Q: The target is the oxygen-regulated invasion protein OrgB: MLRDAEQQAESLRQHGYQAGYQQGILDALQHVAAYLAASQAMAWHWKEQLDKHARAMLAAAVEHPDTLLLVIDEWLRGQKRADATLQLTLPKSARAHKARLMALLAEHWPSSIQLDYHSEPHCIMRCGDQLAEFAPELYVEPASRQLQQCLDELPKDCRNISDQALRNWIAQWEQQVSRIAVMEPIRD

The starting design is a 65-residue minibinder: SSERDTQTFTKITIMAAFKVLELSLDEEKDKELKEIVRKVIAYLVENDEDFARIYRKLEKMIRER

Here is the predicted structure of the unmutated complex.
Amino acid sequence: MLRDAEQQAESLRQHGYQAGYQQGILDALQHVAAYLAASQAMAWHWKEQLDKHARAMLAAAVEHPDTLLLVIDEWLRGQKRADATLQLTLPKSARAHKARLMALLAEHWPSSIQLDYHSEPHCIMRCGDQLAEFAPELYVEPASRQLQQCLDELPKDCRNISDQALRNWIAQWEQQVSRIAVMEPIRD
Amino acid sequence: SSERDTQTFTKITIMAAFKVLELSLDEEKDKELKEIVRKVIAYLVENDEDFARIYRKLEKMIRER
């Protein structure tokens, strides 16, 4: 009874975490796996798909509370004024995660936090006289280039998987992506 | 500064993508691919201070759930 409830709670947490990335990251994951095992002919196809979906991936990542915290925390690490108010303007879609985001930010930022929402897809962060804007459109090409560089630099043993295991995984992912697309259409 | 922010965002997105992939793979059914994904994550962490820092923060957030 208690152990079953704990296992169900962990499964729900995993699915919730994965769902927060589905729109952008699932498409990138398919490309990463295919690239790891692909012949050169297959690589051009997966590169096109990655370029196509990088904007959605970045937009989805910005909306997830853990990713938003990481983005904000990494930006604040470089700031000189820890006593300044942190001003955040987030996409309206991030409102659903407000309580968790504020709890995490309050733990990490000792000064006051002002949170606001707007109808645009980008995130604006202000601390003192410093400002950062994280818009999906600004990151499509750099994200694709850096991901491809990371994949190109991987050692050979990161690409050693049996053909059958790869085929089984791709088949499962294609089925999962189709179900997710039907149930949760791409928002942009 | 804007270029540095872009690189940081990109690395966060990349690490999150690999971690979601790693978590979505079954330990027994998808063992080979899951191990490859773990090797990729380890390679990134061992060869880039930003990936290492991002990985540690992400792991802490996940474990605290």

Where do they meet?

A: The binder's three helices lie against a mostly helical surface. Helix 1 reaches hydrophobic target residues such as V71, F134 and L147. Helix 2 follows the target from C150 to W169, and helix 3 faces target L70 and the acidic D66, D73 and E74. All structures and binding outcomes here are computed, not measured.

Q: Taking the start as the incumbent, how does I12M alter the interaction?

A: The predicted interaction is diminished, so the incumbent stays. Binder I12, in helix 1, nestles among target T67, L70, V71 and E74. With methionine, the binder has no reliable placement. A longer, more flexible side chain may fill this space less well than compact isoleucine.

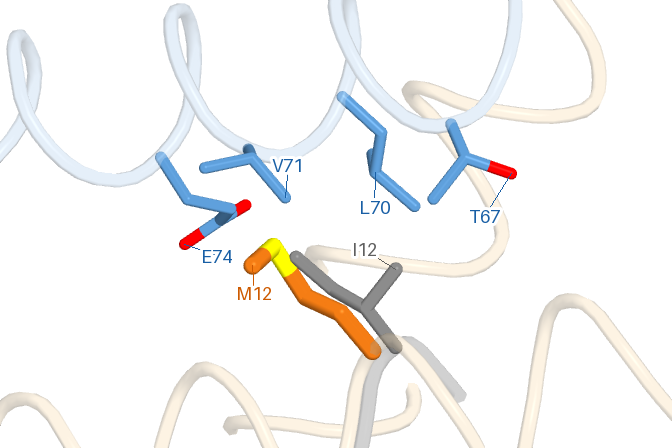
I12M, with the old side chain in gray, the new one in orange, and target T67, L70, V71 and E74 in blue. The close-ups each come from a single predicted structure, whose polar contacts are dashed; the text goes by what most predictions agree on, which may be fewer bonds.

Q: Would Y43S with R53N make a stronger or a weaker candidate?

A: Much weaker, by prediction, and neither is kept. Binder Y43, in helix 2, rests on target L154 and P155, while binder R53, in helix 3, forms a salt bridge with target E74, although it also lies near the positive R77. The variant's pose is uncertain. Losing the ring, the charge or both could be responsible.

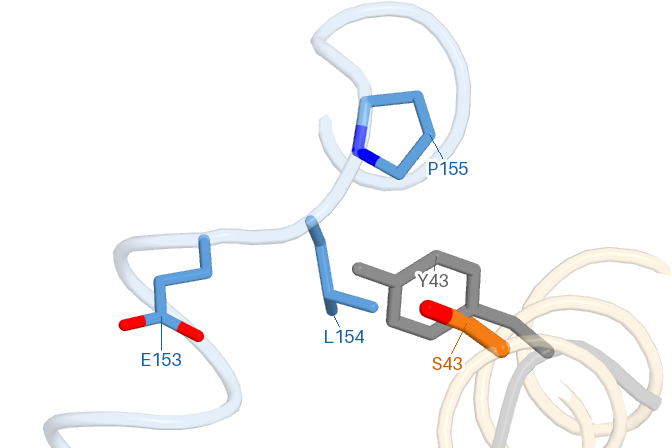
Y43S beside target E153, L154 and P155.

Q: Any binding penalty from I12F?

A: Yes, a predicted penalty, so isoleucine stays. Its fit against target L70 and V71 gives way to an unresolved pose. Phenylalanine is also hydrophobic, which suggests that size or shape matters here.

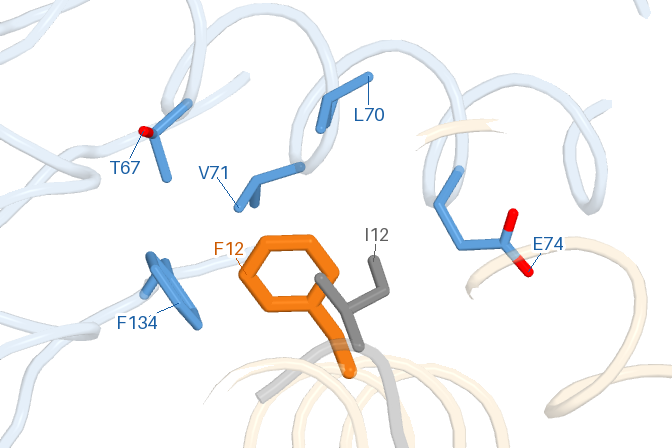
I12F among target T67, L70, V71, E74 and F134.

Q: What does K57F do to the interaction?

A: It diminishes the modelled interaction and is dropped. Binder K57, in helix 3, lies across target L70 and pairs its charge with target D73 and E74. The new contacts cannot be assigned with confidence, but phenylalanine cannot form salt bridges, and that probably matters beside an acidic patch.

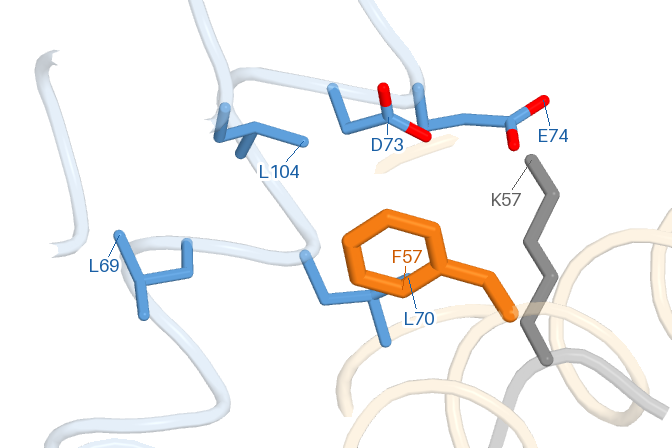
K57F near target L70, D73 and E74.

Q: Is the I12L variant a stronger or a weaker candidate?

A: Weaker, the predictions suggest, and the incumbent holds. No dependable arrangement replaces isoleucine's contacts with target T67, L70, V71 and E74. Leucine is the same size but branches farther from the backbone, so shape seems to count as well as volume.

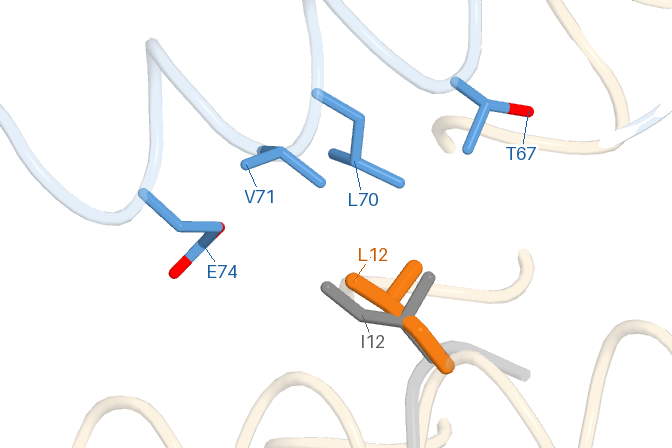
I12L with target T67, L70, V71 and E74.

Q: Any penalty from combining I12W and A16V?

A: Yes, a large computed one, and the pair is discarded. Both sit in helix 1, where binder I12 is well packed and A16 only grazes target Y21. The variant cannot be placed reliably. The earlier results at position 12 make bulky tryptophan a suspect, but this step does not separate the mutations.

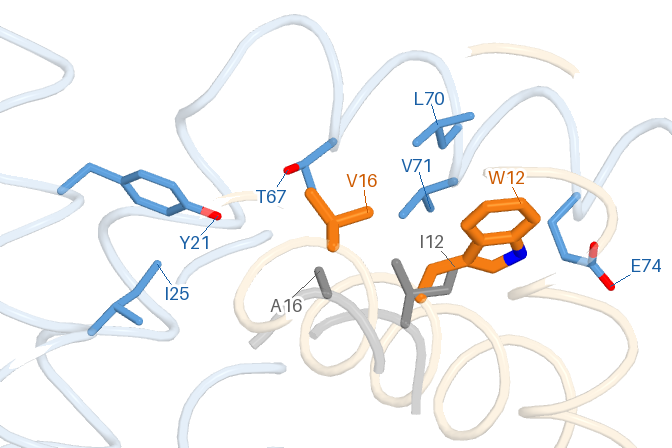
I12W and A16V with target Y21, I25, T67, L70, V71 and E74.

Q: How does V40I change the interaction?

A: It leaves the predicted interaction about the same, so valine remains. Binder V40, in helix 2, touches target L154, whereas isoleucine has no consistent partner. The extra carbon appears to add nothing useful.

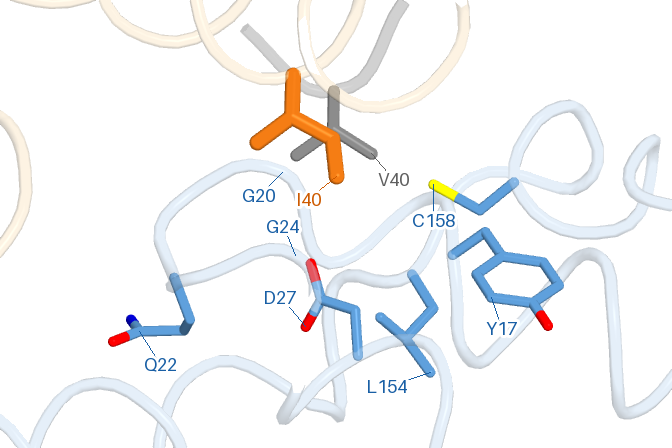
V40I with target residues including L154 and C158.

Q: Would S24Q make a stronger or a weaker candidate?

A: Neither; it is modelled as roughly equivalent and is not retained. Binder S24, in helix 1, skims target Q18, and glutamine only skims target M57. Elsewhere, binder T10 gains contact with target P142, while binder E32 loses a hydrogen bond to target S162. Position 24 may be too peripheral for this polar swap to matter.

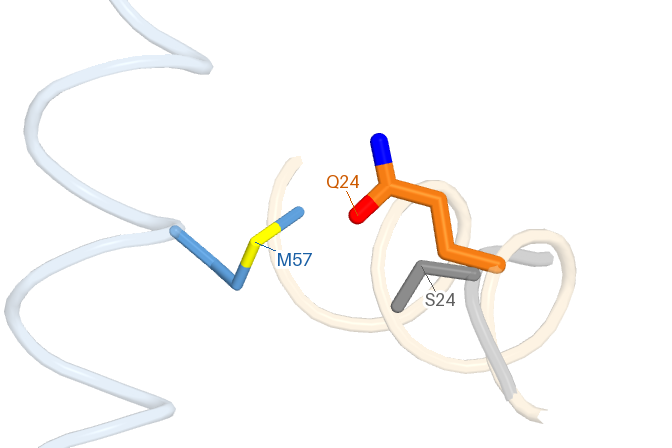
S24Q near target M57, with the old binder laid onto the new pose.

Q: Does Y43F carry a binding penalty?

A: None is predicted, and no bonus either, so tyrosine stays. Phenylalanine keeps the contacts with target L154 and P155 and also meets E153. The ring therefore seems more relevant than the hydroxyl.

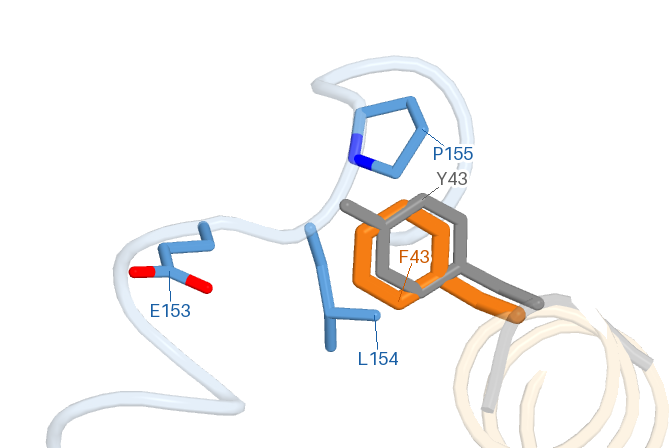
Y43F against target E153, L154 and P155.

Q: How do T6R and I36Y together alter the interaction?

A: The predicted interaction is enhanced, and this variant becomes the incumbent. In helix 1, binder T6 leans on target Y139, which arginine only brushes. In helix 2, position 36 trades target N160 for C158 and R159, where tyrosine may offer a broader packing surface.

The pose also shifts. Binder D5 gains a hydrogen bond to target W75, while binder T13 and L21 leave target L58 and L29, respectively. Neither mutation can be credited alone.

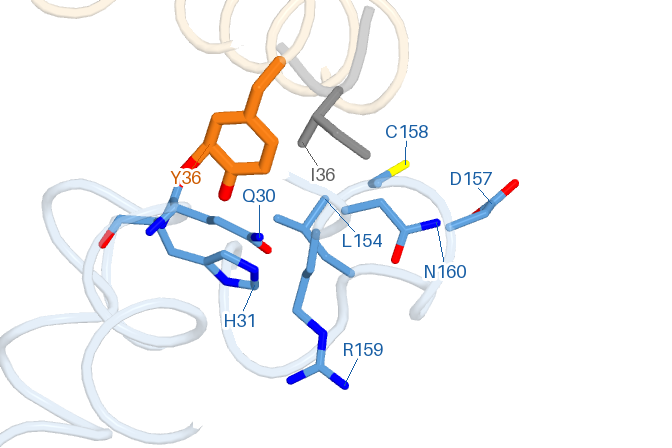
I36Y with target residues including C158, R159 and N160.

Q: On that incumbent, would T10W with A17F be stronger or weaker?

A: Weaker, as computed, so both are set aside. In helix 1, position 10 moves from target P142 and A143 to Q22 and Y139, while position 17 keeps target M57 and adds L29 and L58. The binder shifts, its I12 losing target T67 and its T13 and I14 losing target A143. The two rings may gain their contacts by disturbing the rest of the helix's fit.

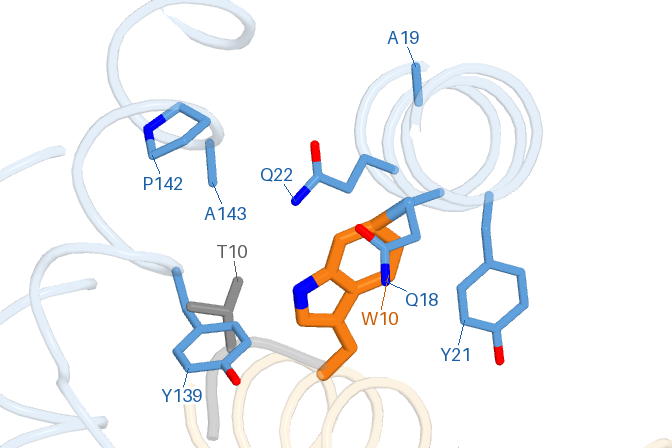
T10W with target residues including Q22, Y139, P142 and A143.

Q: Any binding penalty from V20N?

A: None; it brings a large predicted bonus and joins the incumbent. Binder V20, in helix 1, has only glancing contact with target H64, and asparagine is similarly light against A61 and H64. These contacts do not explain the gain. A polar amide might suit a partly exposed position, but that is conjecture.

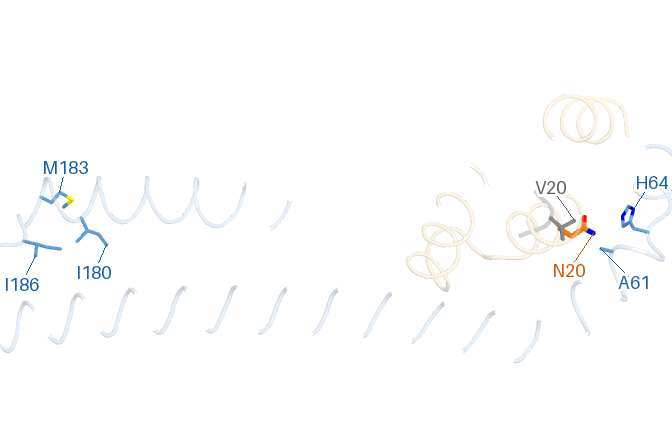
V20N with target residues including A61 and H64.

Q: What does A16V alone do to the interaction?

A: It enhances the modelled interaction and is carried forward. Binder A16 scarcely reaches target A61 and T67, whereas valine sits against both and against H64, apparently filling a small gap. Binder L58 also picks up target D66. This points toward tryptophan as the trouble in the earlier pairing, although the surrounding design has changed.

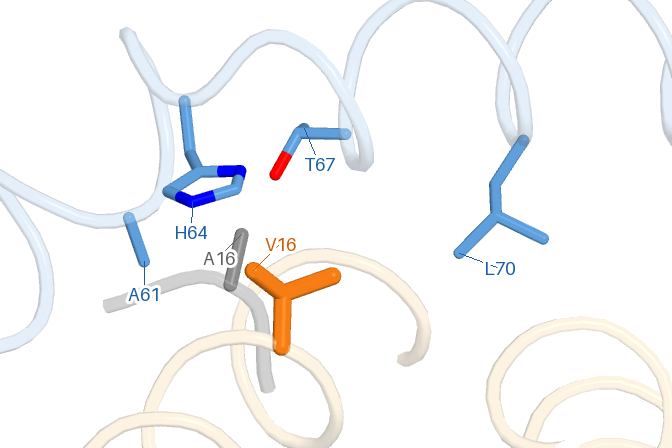
A16V beside target A61, H64, T67 and L70.

Q: Is T10F a stronger or a weaker candidate?

A: Weaker, it seems from the prediction, so threonine remains. Binder T10 fits against target P142, A143 and Q146, while phenylalanine contacts Y139 and P142. Binder F9, I14 and Y36 lose target W75, A143 and C158, respectively. As in the step containing T10W, a large ring here may keep the helix from seating closely.

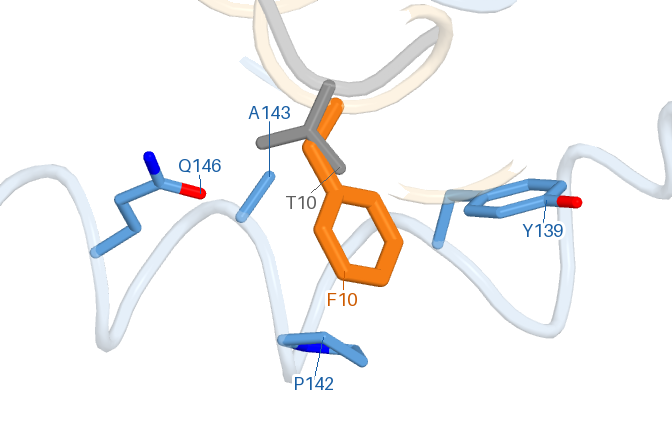
T10F near target Y139, P142, A143 and Q146.

Q: Any penalty from E32K with I62V?

A: None is computed, and no bonus either, so the incumbent stands. Binder E32, in helix 2, hydrogen-bonds to target S162 and touches I161 and A165. Lysine instead meets target M42 and W46. Position 62, in helix 3, has no lasting target contact either way. Other contacts come and go, and the changes may offset one another.

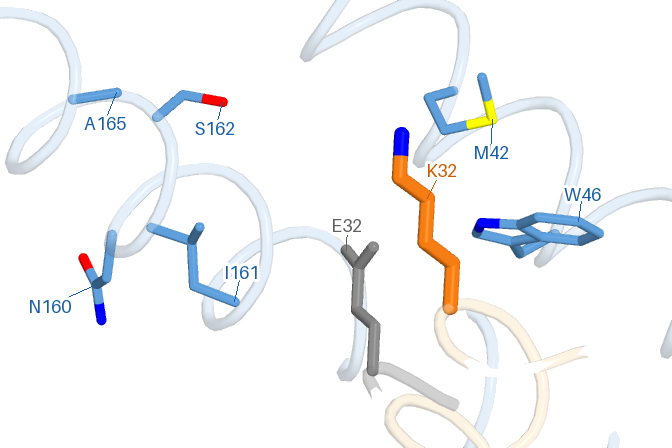
E32K with target M42, W46, I161, S162 and A165.

Q: Which design ranks highest overall?

A: The one carrying T6R, A16V, V20N and I36Y, which is predicted to bind far better than the start: SSERDRQTFTKITIMVAFKNLELSLDEEKDKELKEYVRKVIAYLVENDEDFARIYRKLEKMIRER

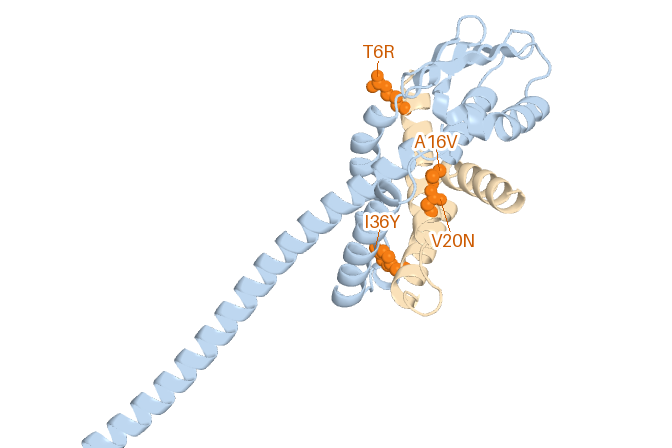
The final complex, with the target in pale blue, the binder in pale orange and the side chains that differ from the start as orange spheres.

Q: What does this target want from a binder?

A: The predictions favor a closely fitted helix 1. Binder F9, never varied here, occupies a hydrophobic patch of target V71, W75, M125, F134 and Y139. Nearby, they favor compact, beta-branched binder residues: T10 against target P142 and A143, I12 against target L70 and V71, and V16 against target A61, H64 and T67. Asparagine is strongly preferred to valine at binder position 20, for unclear reasons.

On helix 2, they support an aromatic ring at position 43, beside target L154 and P155, and favor Y36 in combination with R6 on helix 1. On helix 3, they favor positive charge facing target D73 and E74, supplied by binder K57 and possibly R53. Binder positions 24, 32, 40 and 62 tolerate the mutations tried.

They argue against large rings at binder positions 10 and 12, replacing I12 even with leucine or methionine, exchanging K57 for phenylalanine, and removing the Y43 ring and R53 charge together.